# Nanobody edits against a HicB family antitoxin

The surface covered by the binder consisted of an exposed β-strand near the target's N-terminus, a phenylalanine just before it, and the first turns of a neighbouring helix. The target was a type II toxin-antitoxin system HicB family antitoxin from the PVC group, and the binder was a 120-residue nanobody (VHH).

Target sequence: MKTLFDYQVACRRDDNGSFAAYAPALTGCHAIGETPEAAQSELHHVFDMIVEEYREQGKPLPADDDLPPARSG

Starting nanobody: EVQLVESGGGLVQPGGSLRLSCTTSTSLSSILKMGWYRQAPGKQRELVASITRGGSTDYADSMKGRFTISRDNARNTVFLEMNNLTTEDTAVYYCNALLDIDGETYIWYWGQGTQVTVSS

Residues are numbered sequentially along each chain, not by an antibody scheme. In the starting design, CDR3 lay alongside the target strand, with binder E104, Y106 and W108 forming backbone hydrogen bonds to target R13, C11 and V9, respectively.

All structures were computer models, and all effects on binding were predicted from them rather than measured. Each mutant was made from the best design so far, called the baseline.

## E104D

Binder E104, in CDR3, shared a backbone hydrogen bond with target R13. When E104D was set against the baseline, its predicted binding was indistinguishable, and the edit was not kept. The shorter aspartate made the same bond, while binder Y106 lost contact with target F19. A main-chain interaction probably had little reason to favor either acid in this setting.

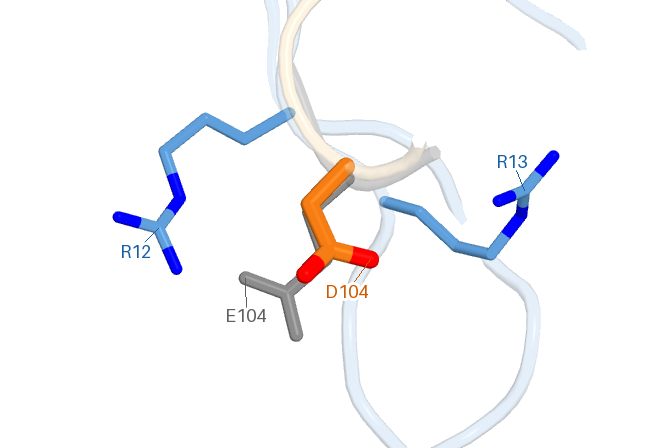
E104D beside target R12 and R13, with the old side chain in gray, the new one in orange and target residues in blue. The close-ups each come from a single predicted structure, whose polar contacts are dashed; only those that persist from model to model count as bonds in the text.

## Y106E

Binder Y106 paired its backbone with target C11 and rested against C11 and F19. Given Y106E, predicted binding dropped sharply, so tyrosine stayed. The mutant could not be placed reliably on the target. Replacing an aromatic ring with a carboxylate likely removed nonpolar packing and put a charge where it was costly to bury.

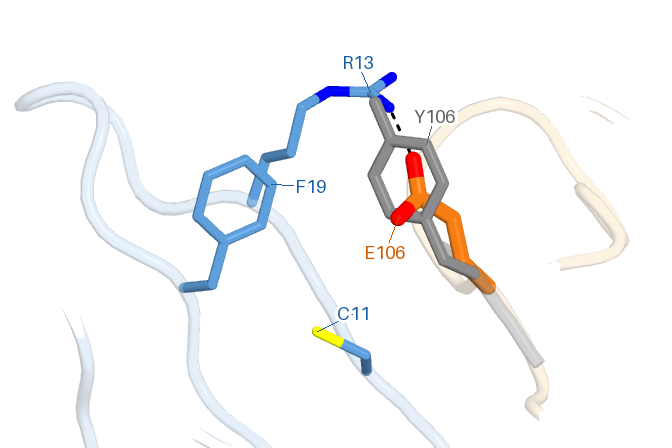
Y106E with target C11, R13 and F19.

## L32R

Binder L32, in CDR1, had no consistent contact with the target. The affinity prediction for L32R was an improvement, and this mutant became the baseline.

The arginine lay against target P36 and formed a salt bridge with E37. Elsewhere, binder L98 lost its packing with target P36, as did Y106 with C11. The gain plausibly came from bringing a long, positive side chain to the acidic start of the helix.

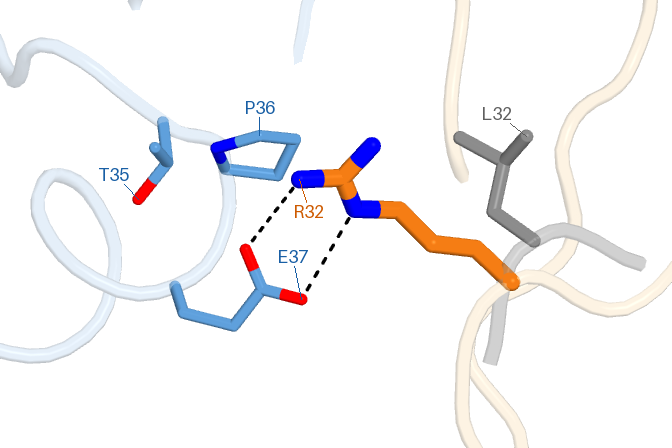
L32R with target T35, P36 and E37.

## G103K

In the new baseline, binder G103 in CDR3 only grazed target R13. G103K sent predicted binding far down and was discarded. No dependable pose emerged, and so slight a contact did not explain the loss. Glycine allows backbone angles that other residues resist, and the loop may have needed them to line up with the strand.

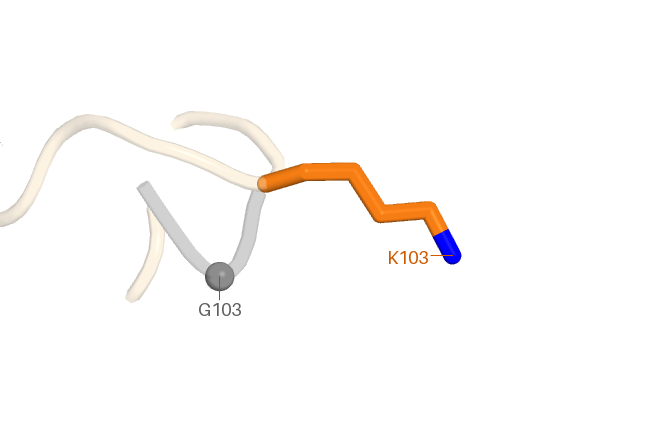
G103K, with no target residue near enough to be drawn.

## G103R/E104T/T105V

These edits changed consecutive CDR3 residues. Binder G103 brushed target R13, E104 bonded to the R13 backbone, and T105 lightly touched C11 and R12. The combination seemed to diminish predicted affinity greatly, and the baseline stood.

The model found no convincing bound arrangement, and no single edit could be blamed. Losing the glycine was one possible cause. Another was adding a positive charge and removing a negative one near target R12 and R13.

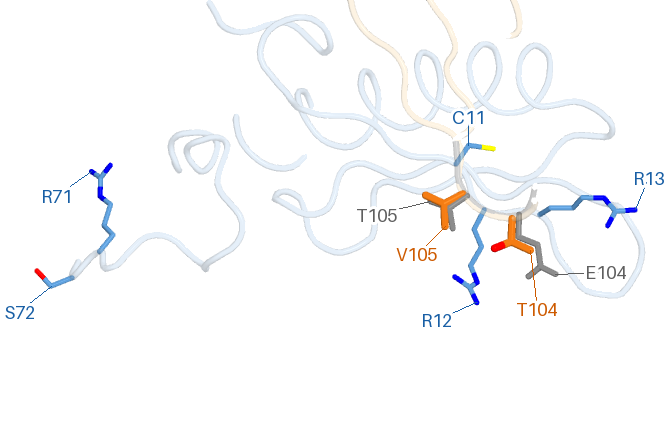
The E104T and T105V edits with target C11, R12, R13, R71 and S72.

## I107P

Binder I107 sat between strand-pairing residues of CDR3, in light contact with target Q8, V9 and A10. With I107P in place, the binder was predicted to underperform the baseline by a wide margin, so isoleucine was retained. The mutant's position on the target was uncertain. Proline lacks an amide hydrogen and restricts the backbone, so it probably distorted the stretch that presented binder Y106 and W108.

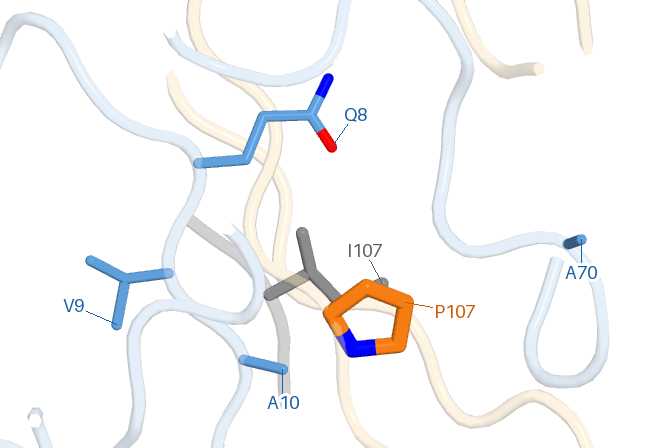
I107P with target Q8, V9, A10 and A70.

## Y106H

Binder Y106 now leaned on target F19 and P36 while keeping its backbone bond to C11. Compared with the baseline, Y106H was far inferior in predicted binding and was dropped. It gave no reliable model of the complex. Histidine is aromatic but smaller and more polar than tyrosine. Together with Y106E, this suggested that the site needed a large, mostly nonpolar ring.

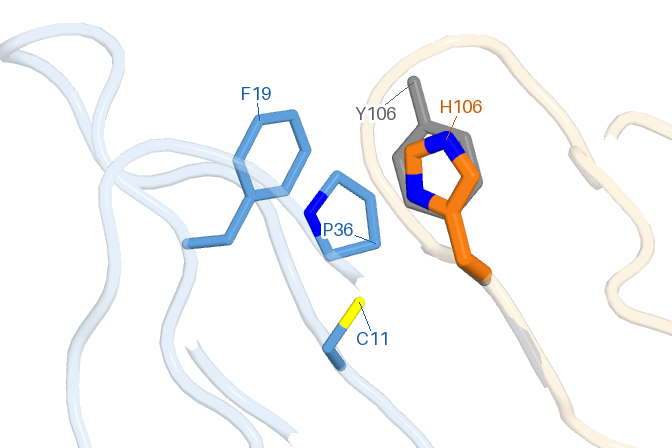
Y106H with target C11, F19 and P36.

## R32G

Binder R32 contacted target P36 and formed a salt bridge with E37. Predicted binding fell with R32G, and arginine was kept.

Glycine made no lasting contact, and the nanobody shifted on the target. Binder L98 regained target P36, while framework residue Y37 lost its contact with target F5. As with the original leucine, the lack of a positive charge near E37 was a likely disadvantage.

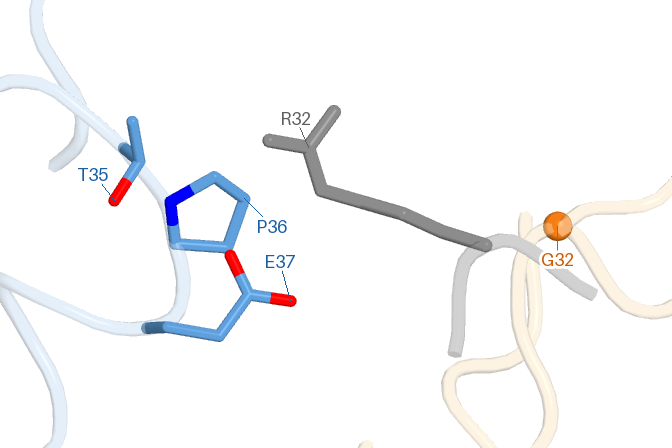
R32G with target T35, P36 and E37.

## I107L

This edit exchanged binder I107, which skimmed target Q8, V9 and A10, for its isomer. The affinity prediction for I107L was a decline from the baseline, and it was not carried forward. Leucine packed against target A10, so the contacts alone did not account for the result. Isoleucine's β-branched side chain favors an extended backbone, which may have mattered more than closer packing.

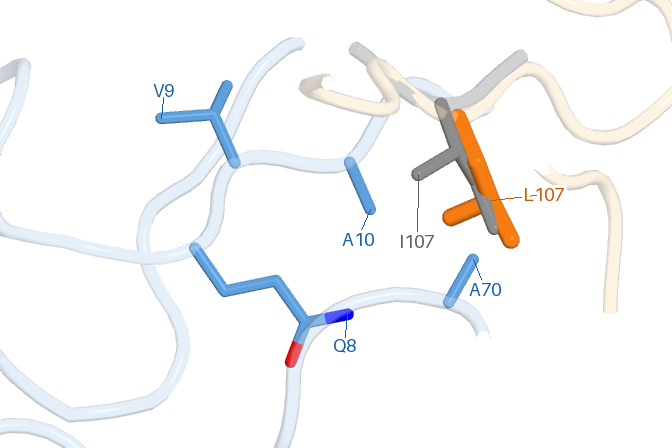
I107L with target Q8, V9, A10 and A70.

## R32K

Lysine replaced binder R32, the CDR1 partner of target P36 and E37. R32K left predicted binding about flat, and the baseline kept its arginine.

Lysine only brushed P36 and formed no salt bridge, while packing returned between binder L98 and target P36 and between binder Y106 and target C11. Those contacts may have compensated. Since both basic residues fared better than leucine or glycine, a positive charge near E37 may also have counted for more than a particular salt bridge.

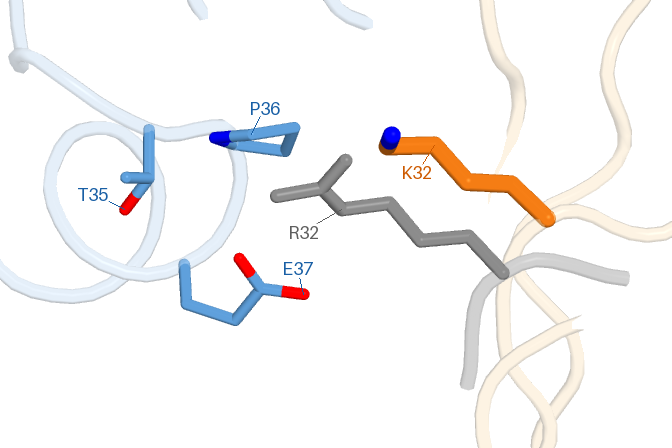
R32K with target T35, P36 and E37.

## S56I/E104D/T105D

Binder S56, in CDR2, had no regular contact with the target. In CDR3, E104 bonded to the backbone of target R13, and T105 grazed C11 and R12. S56I/E104D/T105D appeared to enhance predicted affinity, and all three edits entered the baseline.

D104 kept the backbone bond and added packing and a salt bridge with target R13, while D105 formed a salt bridge with R12. I56 still made no stable contact. Matching adjacent acids to adjacent arginines was the likeliest explanation, although this mutant could not divide the credit, and E104D alone had earlier been neutral.

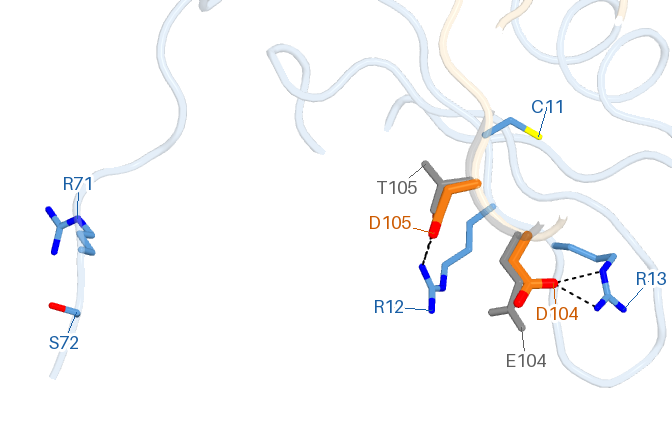
The E104D and T105D edits with target C11, R12, R13, R71 and S72.

## D104E

Binder D104 held target R13 through a backbone bond, packing and a salt bridge. With D104E restoring the original residue, the binder underperformed the baseline in the prediction, so aspartate stayed.

Glutamate retained only the backbone bond. This isolated a contribution from D104 and suggested that side-chain length mattered, since the charge was unchanged. The two acids had tied in the starting design, so the preference apparently depended on other edits, perhaps the neighbouring T105D.

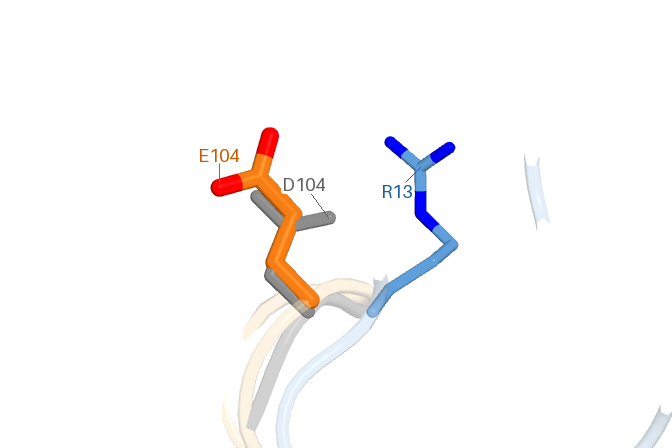
D104E with target R13.

## I107Y

Binder I107 still made only glancing contact with target Q8, V9 and A10. Set against the baseline, I107Y showed inferior predicted binding and was not adopted.

Tyrosine lay against target A10 and A70. Binder I101 also gained contact with target R71, and Y106 with C11. As with leucine, added packing did not bring a better prediction, which again pointed to a possible role for β-branching in shaping the strand.

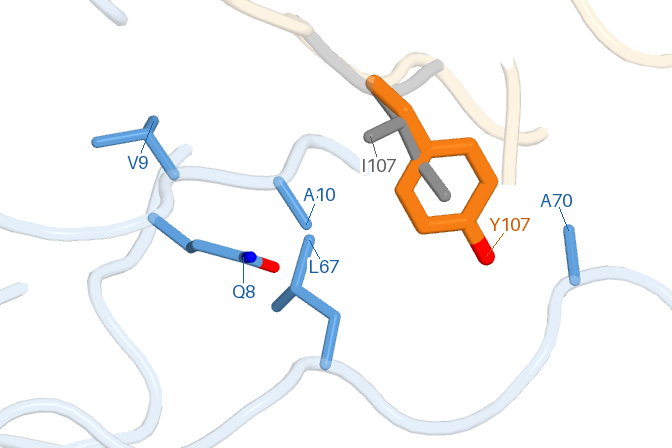
I107Y with target Q8, V9, A10, L67 and A70.

## W108L

Binder W108, in CDR3, paired its backbone with target V9 and nestled among V9, A10, C11, P36 and Q40. Given W108L, computed binding dropped steeply, and tryptophan was retained. No trustworthy pose was found. Leucine is hydrophobic too, but it was probably too small to span the space between strand and helix as the broad indole ring had.

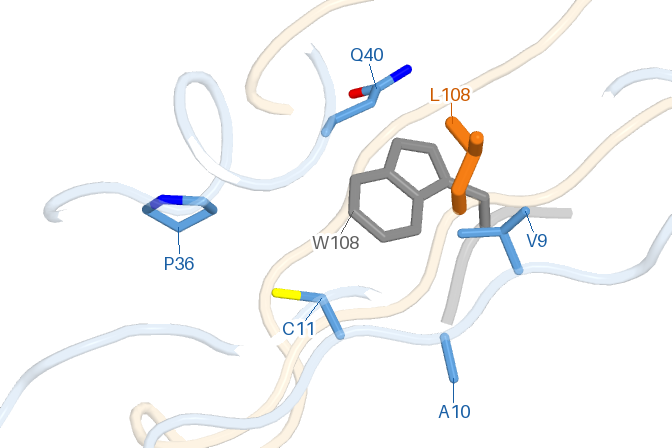
W108L with target V9, A10, C11, P36 and Q40.

## K33R/L98V/I107F

Binder K33, in CDR1, lay against target E37 and formed a salt bridge with it. In CDR3, L98 lightly touched target P36 and E37, and I107 skimmed Q8, V9 and A10. The affinity prediction for K33R/L98V/I107F was a large decline, and none of the edits was kept.

The complex could not be modelled with confidence. I107F was a reasonable suspect given the other replacements at that position, but K33R and L98V were never tried alone and could also have contributed.

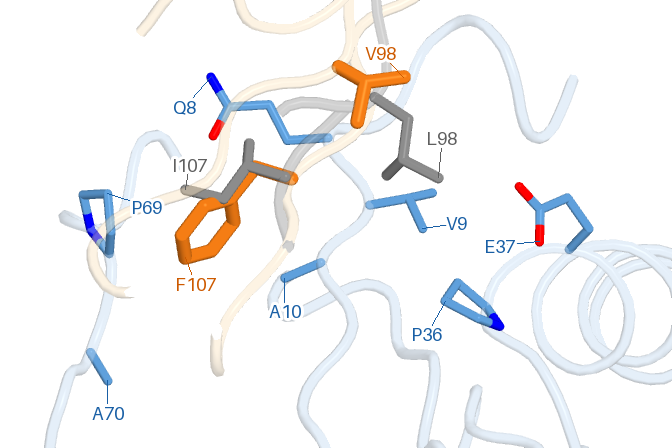
The L98V and I107F edits with target Q8, V9, A10, P36, E37, P69 and A70.

## L99H

Binder L99, early in CDR3, made no persistent contact with the target. L99H moved predicted binding up, and the mutant became the baseline.

Histidine did not engage the target either. Binder R32 gained packing against target E37, while K33 lost its salt bridge to that residue. These changes did not clearly explain the gain, though an indirect effect on loop conformation was possible.

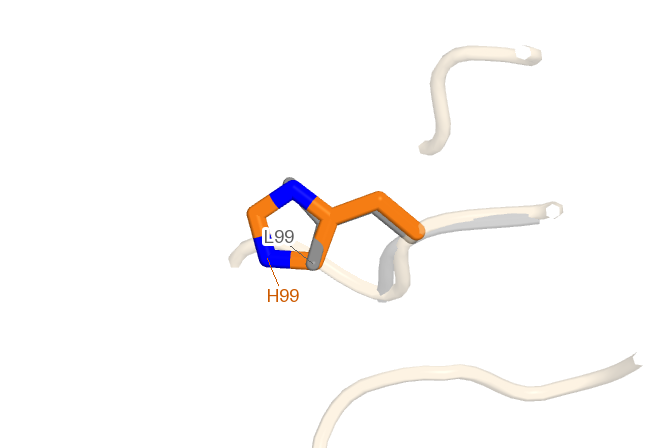
L99H, with no target residue within drawing range.

## Final design: L32R/S56I/L99H/E104D/T105D

The baseline reached with L99H was the best design overall. Its predicted binding was far better than that of the starting nanobody, and its interface was modelled with confidence.

Final nanobody: EVQLVESGGGLVQPGGSLRLSCTTSTSLSSIRKMGWYRQAPGKQRELVASITRGGITDYADSMKGRFTISRDNARNTVFLEMNNLTTEDTAVYYCNALHDIDGDDYIWYWGQGTQVTVSS

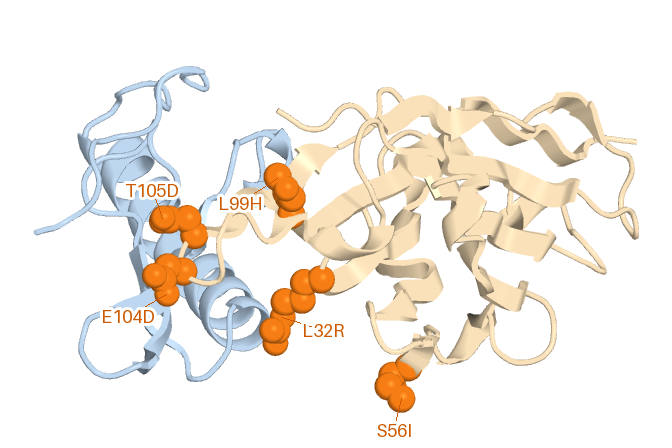
The whole final complex, with the target in pale blue, the binder in pale orange and side chains that differ from the start as orange spheres.

## What the predictions favored against this target

The predictions favored an extended CDR3 whose backbone paired with target V9, C11 and R13. Large aromatic side chains appeared to anchor it, with binder Y106 against target F19 and P36, and W108 between the strand and the helix. Isoleucine was the best residue tried at 107, and glycine was preferred at 103, both probably for reasons of backbone shape.

Around this core, complementary charges were favored. Binder D104 paired with target R13, D105 with R12 and R71, and the unedited D102 with R71. Near target E37, binder position 32 did best with arginine or lysine. Framework residues Y37, R45 and W110 covered target F5, although their importance was not tested. H99 helped without a direct contact, and the contribution of I56 remained unknown.

The predictions argued against smaller or more polar residues at binder 106 and 108, proline, leucine or tyrosine at 107, a basic residue at 103, and loss of the positive charge at 32. Once D105 was present, they also favored aspartate over glutamate at 104.